The starting design is a 64-residue minibinder: two helices joined by a short loop. Its target is a DUF985 domain-containing protein from Actinomycetota, where DUF marks a domain of unknown function. How does the starting design sit on that target? No placement can be trusted yet, so its contacts can't be read. Every structure here, and every effect on binding, is computed from how a structure prediction model scores the interface; nothing is measured.

Target sequence: MANLGDLTAAQVIDRLGLEYLNGEGVWIKLIWRSNAGNAIFAMLTRDDYSALHRLMEDELWTHVAGSSIDMLLLHPGGRSETTRIGPGLDDSAYALVPAGSWQGSSTGGDWALVTCALAPPFSGLELADGSTDLTAWHHSAARISELIRG

Starting design, the first parent: MSRRERREELEEKAEELIEQLFQLILFMKQVSKTPSSAEKLKKLHKEFNEINRELEELIYELLS

This is the structural model for those sequences.
Amino acid sequence: MANLGDLTAAQVIDRLGLEYLNGEGVWIKLIWRSNAGNAIFAMLTRDDYSALHRLMEDELWTHVAGSSIDMLLLHPGGRSETTRIGPGLDDSAYALVPAGSWQGSSTGGDWALVTCALAPPFSGLELADGSTDLTAWHHSAARISELIRG
Amino acid sequence: MSRRERREELEEKAEELIEQLFQLILFMKQVSKTPSSAEKLKKLHKEFNEINRELEELIYELLS
Repeated sequence: MANLGDLTAAQVIDRLGLEYLNGEGVWIKLIWRSNAGNAIFAMLTRDDYSALHRLMEDELWTHVAGSSIDMLLLHPGGRSETTRIGPGLDDSAYALVPAGSWQGSSTGGDWALVTCALAPPFSGLELADGSTDLTAWHHSAARISELIRG
Repeated sequence: MSRRERREELEEKAEELIEQLFQLILFMKQVSKTPSSAEKLKKLHKEFNEINRELEELIYELLS
């Protein structure tokens, strides 16, 4: 397994050509897009997070390099779950985010690189803010407050 | 081959591997709807991990 521990977030951004996605707060680059779907590189950094948002498409997160990611999922009907995506033996190598679930993620390490693939292709995201009704997930309020912009 | 040409080649290979992972996950999702699918899903998860490991190695080269 390759050891990438010497790279900084800035070096990863430069080498992969990542650009900051305002709103959500991750660094991304489109890999491919077709009528069947699309995929991007996405990188989280310690000083920011993938802000709570939801998509109309299923999204596959696949861990590629760097630190583990702690993901919060808020499913329709009030169920929430957390998952840890990462390189460790107890980490999942991937997470499938169902269409319509709120998702937010952060890393406790310097950076974490994933791919995010969608089917059908990306059609937009809904970013949660202070006006978003999240009361169905009151048990996750503390984590929600860490992942919301507004 | 120039460094730029090698980088473009690696990016194309990454695209191919990511598409394979995506199609595999969609297939696994369909298989999971069938009763008695556990052994087939285990084999598909193993295939996923093998392809994902190849992608990780390729990304390491892109980052080097």

Each variant is compared with the parent, the best design so far, and replaces it only if it scores above it.

## Position 45: histidine or leucine

His45 sits in the binder's helix 2. What happens if its polar ring gives way to a purely nonpolar side chain, His45→Leu?

Result: the variant scores below the parent, which stays. Neither design has a trustworthy placement, so there are no contacts to compare, and the cause stays open.

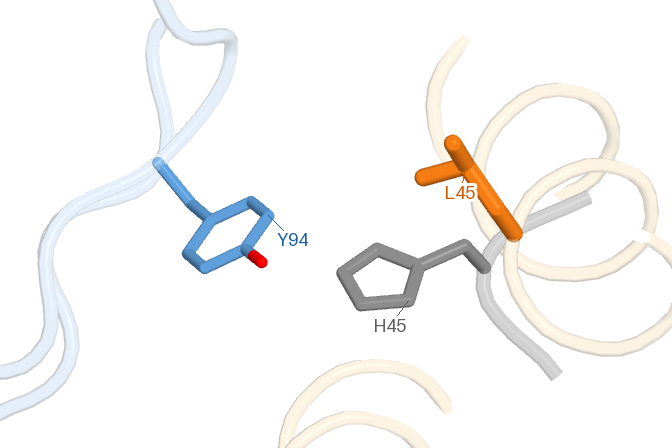
Binder swap His45→Leu near target Tyr94, with the old side chain in gray, the new one in orange and the target's residues in blue. Throughout, dashed lines are the polar contacts of just the one model drawn; only those that persist from model to model count as bonds in the text.

## Position 60: tyrosine or alanine

Tyr60 is a large aromatic residue near the end of helix 2. What does the interface do when it is cut back to a single methyl group, Tyr60→Ala?

Result: predicted affinity increases, and the variant becomes the parent. The binder now has a readable pose, in which Ala60 lightly touches target Leu4. The parent had no such pose, so the comparison is limited; perhaps the smaller side chain relieves crowding.

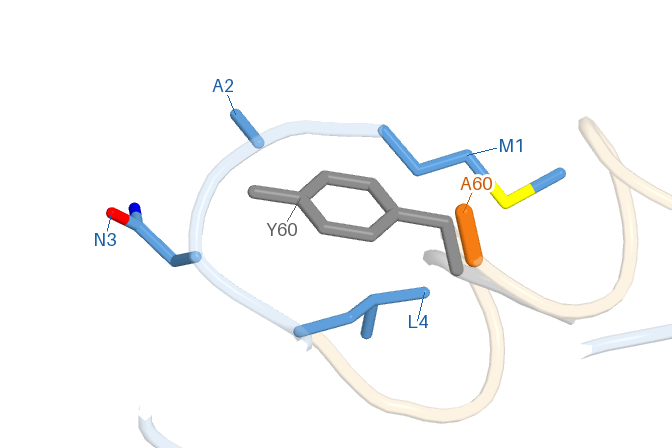
Binder swap Tyr60→Ala beside target Met1, Ala2, Asn3 and Leu4.

## Position 7: arginine or tyrosine

Arg7 lies early in helix 1. Can an aromatic ring with a hydroxyl stand in for its long, positively charged side chain, Arg7→Tyr?

Result: the swap is expected to hurt, and the parent is kept. In the parent, the Arg7 side chain hydrogen-bonds to the backbone of target Arg15, despite sitting near the like charge of target Lys29. With Tyr7 the pose is no longer reliable. Losing that polar anchor is a plausible reason.

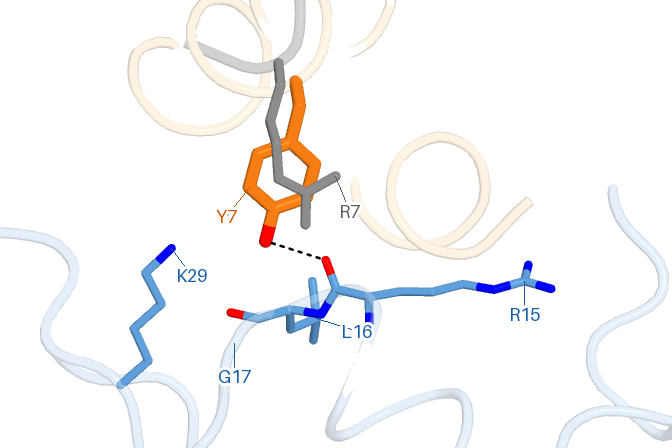
Binder swap Arg7→Tyr near target Arg15, Leu16, Gly17 and Lys29.

## Position 22: phenylalanine or histidine

Phe22 is in the middle of helix 1. Does a smaller, more polar ring serve as well, Phe22→His?

Result: the variant scores far below the parent, which remains in place. Phe22 rests against target Leu60, Ala117, Leu118 and Ala119, a mostly nonpolar patch. No dependable pose survives with His22, probably because the more polar ring suits such surroundings poorly.

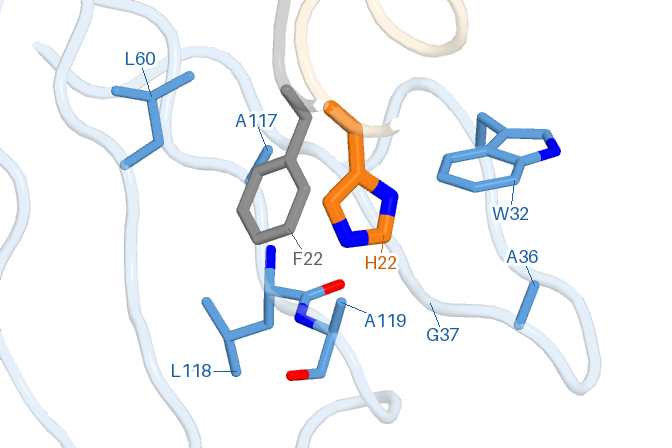
Binder swap Phe22→His near target Leu60, Ala117, Leu118 and Ala119.

## Position 18: isoleucine or leucine

Ile18 is also in helix 1. Leucine has the same number of atoms but branches at a different point. Does shape alone matter in Ile18→Leu?

Result: predicted affinity decreases, so the parent stands. Yet the contact list grows: Ile18 meets target Thr115, while Leu18 meets both Thr115 and target Ile31, and binder Ala60 settles more fully on target Leu4. The contacts do not explain the loss.

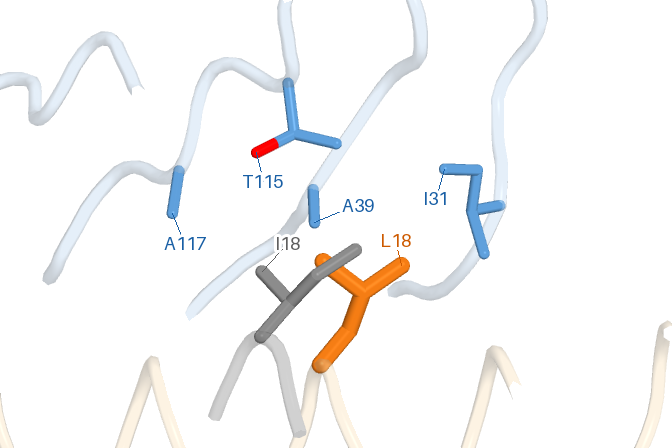
Binder swap Ile18→Leu near target Ile31, Ala39, Thr115 and Ala117.

## Position 60: alanine or histidine

The parent now carries Ala60. Would a mid-sized polar ring make better use of the spot, Ala60→His?

Result: it is expected to hurt, and Ala60 is retained. His60 makes firmer contact with target Leu4 than Ala60 does, so contact alone is a poor guide here. As with the original tyrosine, a bulkier ring ranks below alanine, which hints at limited room.

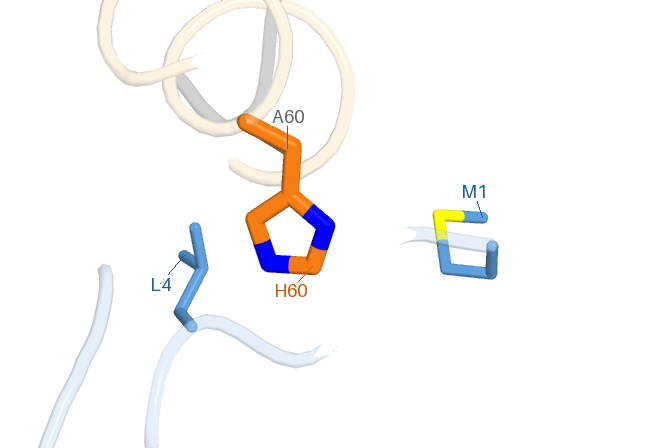
Binder swap Ala60→His near target Met1 and Leu4.

## Position 22: phenylalanine or isoleucine

Suppose position 22 stays nonpolar but loses its ring. Is Phe22→Ile enough?

Result: the variant scores below the parent, which is unchanged. Ile22 keeps target Ala117 and reaches target Trp32, but gives up Leu60, Leu118 and Ala119. Binder Ile18, Phe48 and Ala60 each gain a target contact, without making up the difference. The likely reason is that isoleucine is smaller than phenylalanine and covers less of the patch.

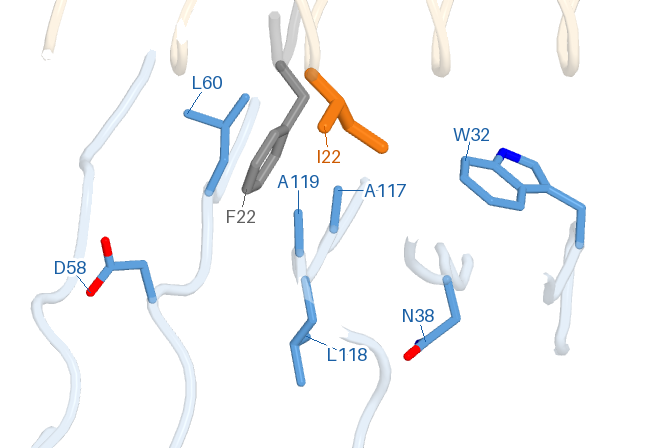
Binder swap Phe22→Ile near target Trp32, Leu60, Ala117, Leu118 and Ala119.

## Position 7: arginine or leucine

What if Arg7 is exchanged for a side chain with neither charge nor hydrogen-bonding groups, Arg7→Leu?

Result: predicted affinity decreases sharply, and Arg7 stays in the parent. Leucine's side chain cannot make the hydrogen bond to the backbone of target Arg15, and the confident pose disappears. That missing bond is the simplest inference.

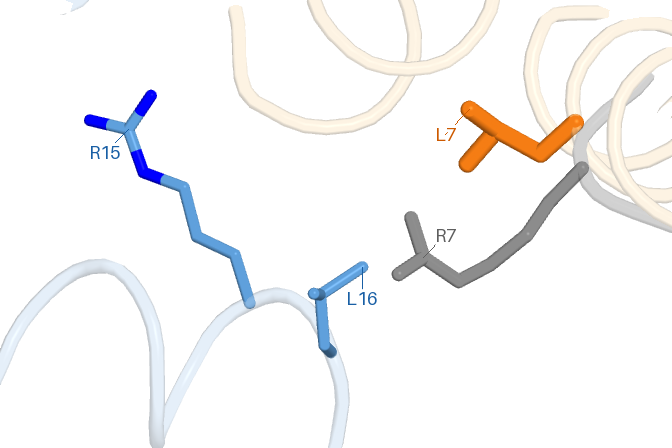
Binder swap Arg7→Leu near target Arg15 and Leu16.

## Position 19: glutamate or lysine

Glu19, in helix 1, carries a negative charge. What does reversing it do, Glu19→Lys?

Result: the variant scores above the parent and takes its place. Glu19 only grazes target Trp32, whereas Lys19 lies firmly against it. Binder Lys29 loses its contact with target Leu96 in the process. A positive charge on a long, flexible chain probably suits an aromatic surface better than a carboxylate does.

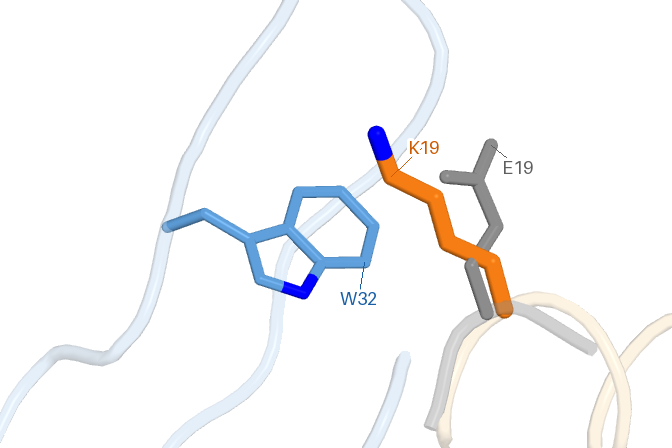
Binder swap Glu19→Lys at target Trp32.

## Position 22: phenylalanine or proline

Proline is nonpolar, but its ring closes back onto the backbone. What becomes of helix 1 with Phe22→Pro?

Result: the swap is expected to hurt badly, and the parent holds. Pro22 touches target Trp32 and none of Phe22's former partners. The binder shifts: Glu15, Ile18 and Leu63 pick up contacts, while Ile25, Leu55 and Glu56 lose theirs with target Leu96 and Val64. Proline commonly disrupts helices, which probably accounts for much of this.

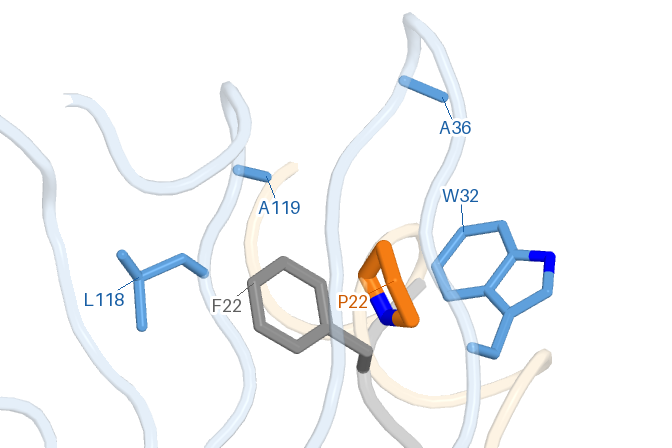
Binder swap Phe22→Pro near target Trp32, Ala36, Leu118 and Ala119, with the old binder laid onto the new pose.

## Position 14: alanine or isoleucine

Ala14 is a small residue in helix 1. What does a larger, branched nonpolar side chain bring, Ala14→Ile?

Result: predicted affinity increases, and Ile14 enters the parent. Neither Ala14 nor Ile14 holds a steady target contact. The one recorded gain is next door, where binder Ile18 now meets target Ala39. This is thin evidence, so the reason remains unclear.

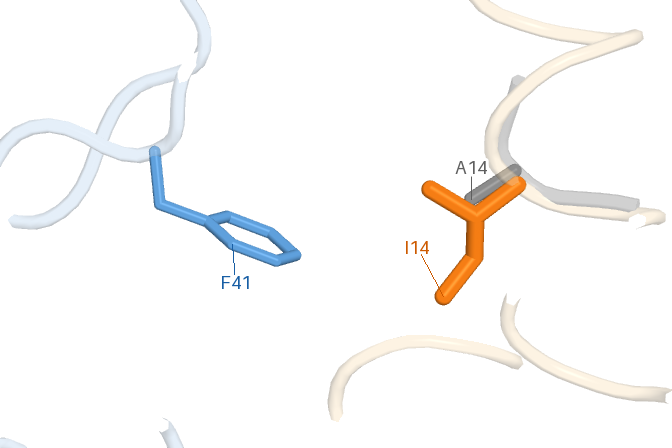
Binder swap Ala14→Ile near target Phe41.

## Positions 25 and 52: two swaps together

Ile25 is in helix 1 and Asn52 in helix 2. What follows when each gains a charge at once, Ile25→Arg with Asn52→Asp?

Result: the variant scores far below the parent, which is kept. Arg25 still lies on target Leu60, Tyr94 and Leu96, as Ile25 does, and Asp52 keeps Asn52's light touches on target Thr62, His63, Val64 and Ala93. A charge set among largely nonpolar residues is a likely cost at position 25, but the two swaps are not separated.

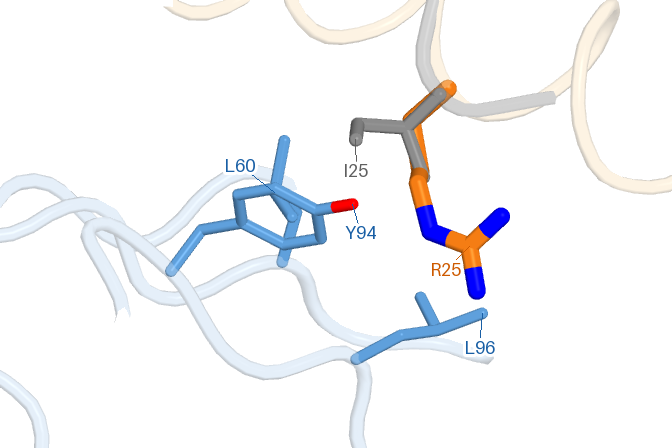
Binder swap Ile25→Arg near target Leu60, Tyr94 and Leu96.

## Position 63: leucine or glutamate

Leu63 is close to the end of helix 2. Can a negatively charged side chain replace it, Leu63→Glu?

Result: predicted affinity drops steeply, and the parent stays. Leu63 nestles among target Leu4, Leu7, Val12 and Leu16, while its backbone hydrogen-bonds to target Arg15. With Glu63 the pose loses its confidence. Putting a charge among so many nonpolar side chains is the probable problem.

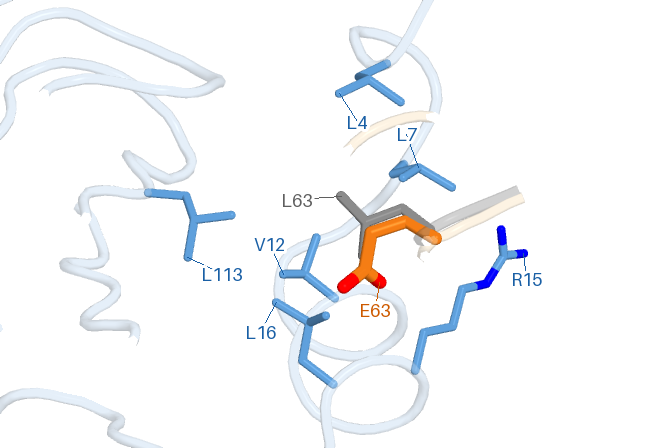
Binder swap Leu63→Glu near target Leu4, Leu7, Val12, Arg15 and Leu16, with the variant laid onto the earlier design's pose.

## Position 48: phenylalanine or tyrosine

Phe48→Tyr, in helix 2, adds just one hydroxyl group. Is an extra chance to hydrogen-bond worth having here?

Result: the variant scores below the parent, so Phe48 remains. Tyr48 keeps the contact with target Tyr94 and adds a hydrogen bond to target Thr62. The new bond evidently does not pay its way in the prediction; the cost of burying a polar group may outweigh it.

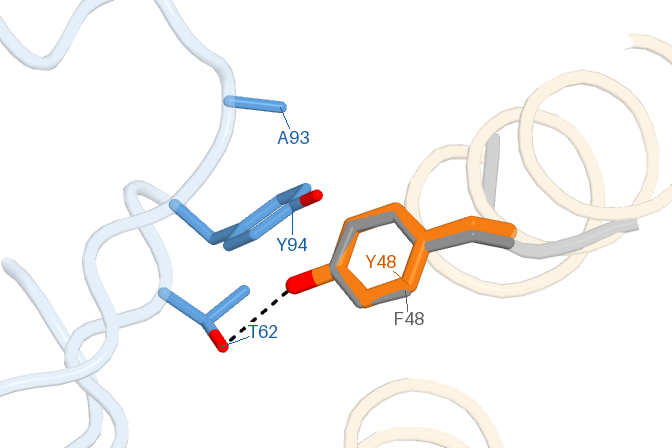
Binder swap Phe48→Tyr near target Thr62, Ala93 and Tyr94.

## Position 14: isoleucine or valine

Valine keeps isoleucine's branch but is one carbon shorter. Does that carbon count in Ile14→Val?

Result: the variant scores level with the parent, which is retained. Val14 lightly touches target Ile31 and Phe41, while binder Leu62 loses its contacts with target Leu16 and Phe41. These small changes may simply offset one another.

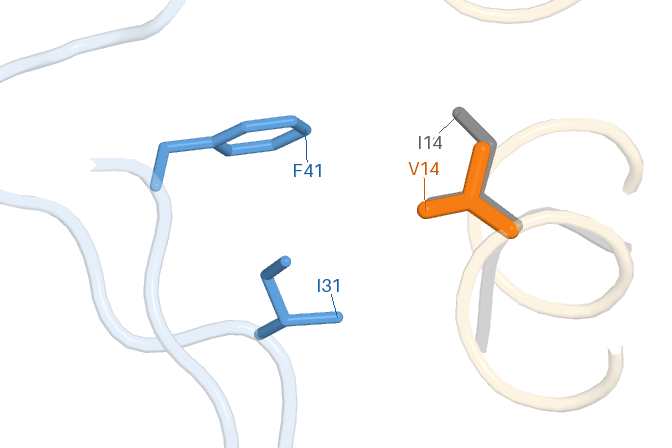
Binder swap Ile14→Val near target Ile31 and Phe41.

## Position 29: lysine or asparagine

Lys29 is toward the end of helix 1. What if its charge is removed and its side chain shortened, Lys29→Asn?

Result: it is expected to hurt greatly, and the parent continues. Lys29 lightly touches target Asp58 and Leu96; Asn29 keeps only Leu96. Elsewhere, binder Leu55 loses target Val64, and binder Leu63 loses target Val12. Losing a positive charge near the negative Asp58 may be part of the cost.

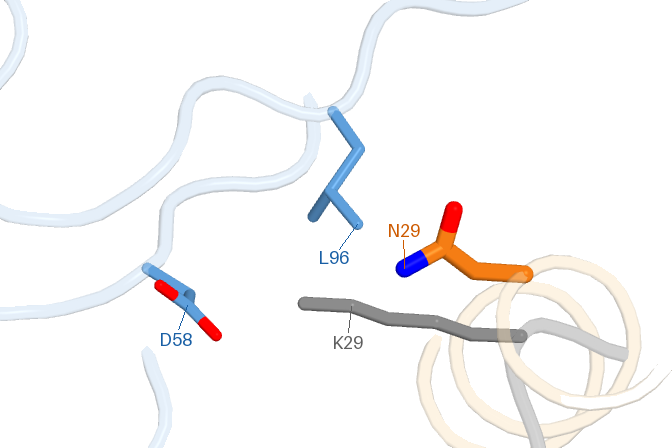
Binder swap Lys29→Asn near target Asp58 and Leu96.

## Positions 22 and 56: two swaps together

Phe22→Tyr keeps the ring and adds a hydroxyl; Glu56→Lys, in helix 2, reverses a charge. What do they do as a pair?

Result: the pair scores above the parent and replaces it. Tyr22 holds all of Phe22's contacts, with target Leu60, Ala117, Leu118 and Ala119, and its side chain adds a hydrogen bond to the backbone of target Asp58. Lys56 stays against target Val64, as Glu56 did. The new bond is a plausible contributor, but neither swap can be credited alone.

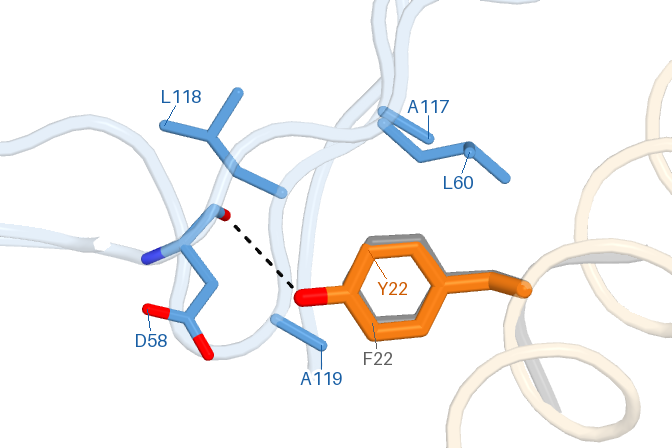
Binder swap Phe22→Tyr near target Asp58, Leu60, Ala117, Leu118 and Ala119.

## Position 11: glutamate or methionine

Glu11, in helix 1, is charged. What does a long, flexible, nonpolar side chain do in its place, Glu11→Met?

Result: predicted affinity increases, and Met11 joins the parent. Glu11 has no steady target contact, whereas Met11 lies against target Ile31 and Phe41, and binder Ile14 now reaches the same two residues. Nonpolar meeting nonpolar is the likely benefit.

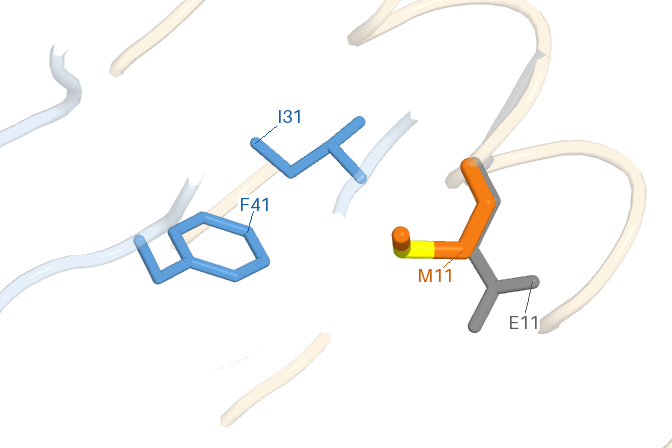
Binder swap Glu11→Met near target Ile31 and Phe41.

## Positions 14 and 59: two swaps together

Ile14→Leu moves a branch in helix 1, and Ile59→Met trades a branched side chain for a flexible one in helix 2. Can the interface absorb both?

Result: the variant scores below the parent, which is kept. Both positions hold their partners: target Ile31 and Phe41 for residue 14, Phe41 and Val64 for residue 59. Elsewhere, binder Phe48 gains target Ala93, but Ala60 loses Leu4 and Leu63 loses Val12. Those losses may matter, though the swaps cannot be told apart.

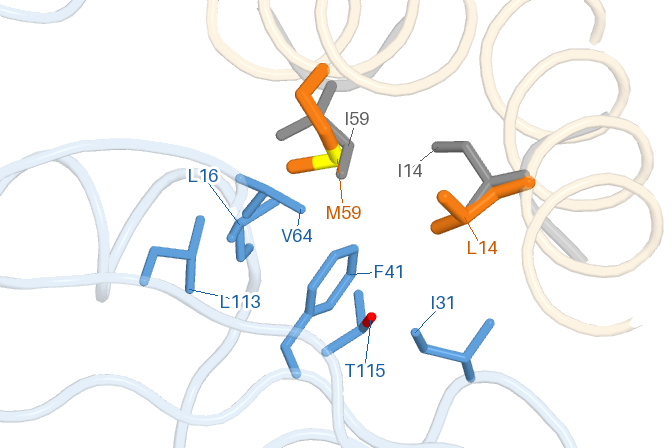
Binder swaps Ile14→Leu and Ile59→Met near target Leu16, Ile31, Phe41, Val64, Leu113 and Thr115.

## The best design

The best design is the parent carrying Met11, Ile14, Lys19, Tyr22, Lys56 and Ala60. It scores far above the starting design, and its predicted pose is confident.

Final design: MSRRERREELMEKIEELIKQLYQLILFMKQVSKTPSSAEKLKKLHKEFNEINRELKELIAELLS

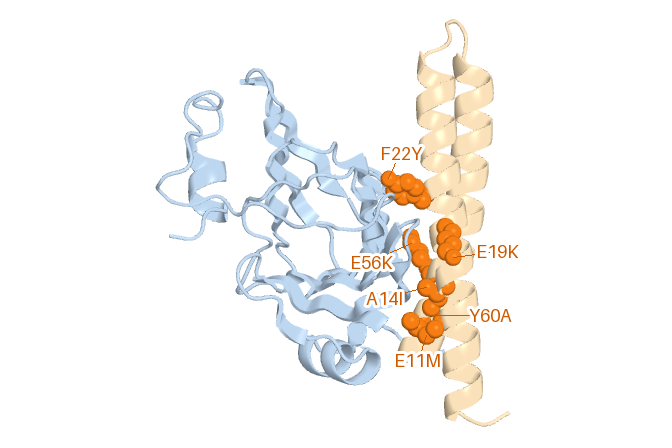
The whole final complex, with the target in pale blue, the binder in pale orange, and the side chains that differ from the start as orange spheres.

## What this target wants from a binder

The predictions favor two helices that lay nonpolar side chains across the target's strands, with polar groups at a few chosen points. In helix 1, methionine at 11 and isoleucine at 14 meet target Ile31 and Phe41; valine does equally well at 14. Isoleucine is preferred to leucine at 18. Position 22 needs a broad aromatic ring: histidine, isoleucine and proline all fall short of phenylalanine, and tyrosine looks better still, though it was tried only alongside Lys56.

Positive charge is favored at three places: Arg7, by the backbone of target Arg15; Lys19, on target Trp32; and Lys29, near target Asp58. In helix 2, Leu63 fills a nonpolar pocket, phenylalanine is preferred to tyrosine at 48, and position 60 favors small alanine over tyrosine or histidine.

What should be avoided? Chiefly a negative charge at 63, proline at 22 and the loss of Arg7 or Lys29. Arginine at 25 is suspect too, though it was tested only with Asp52. Nor should contacts simply be counted: Leu18, His60 and Tyr48 each gain some and still score lower.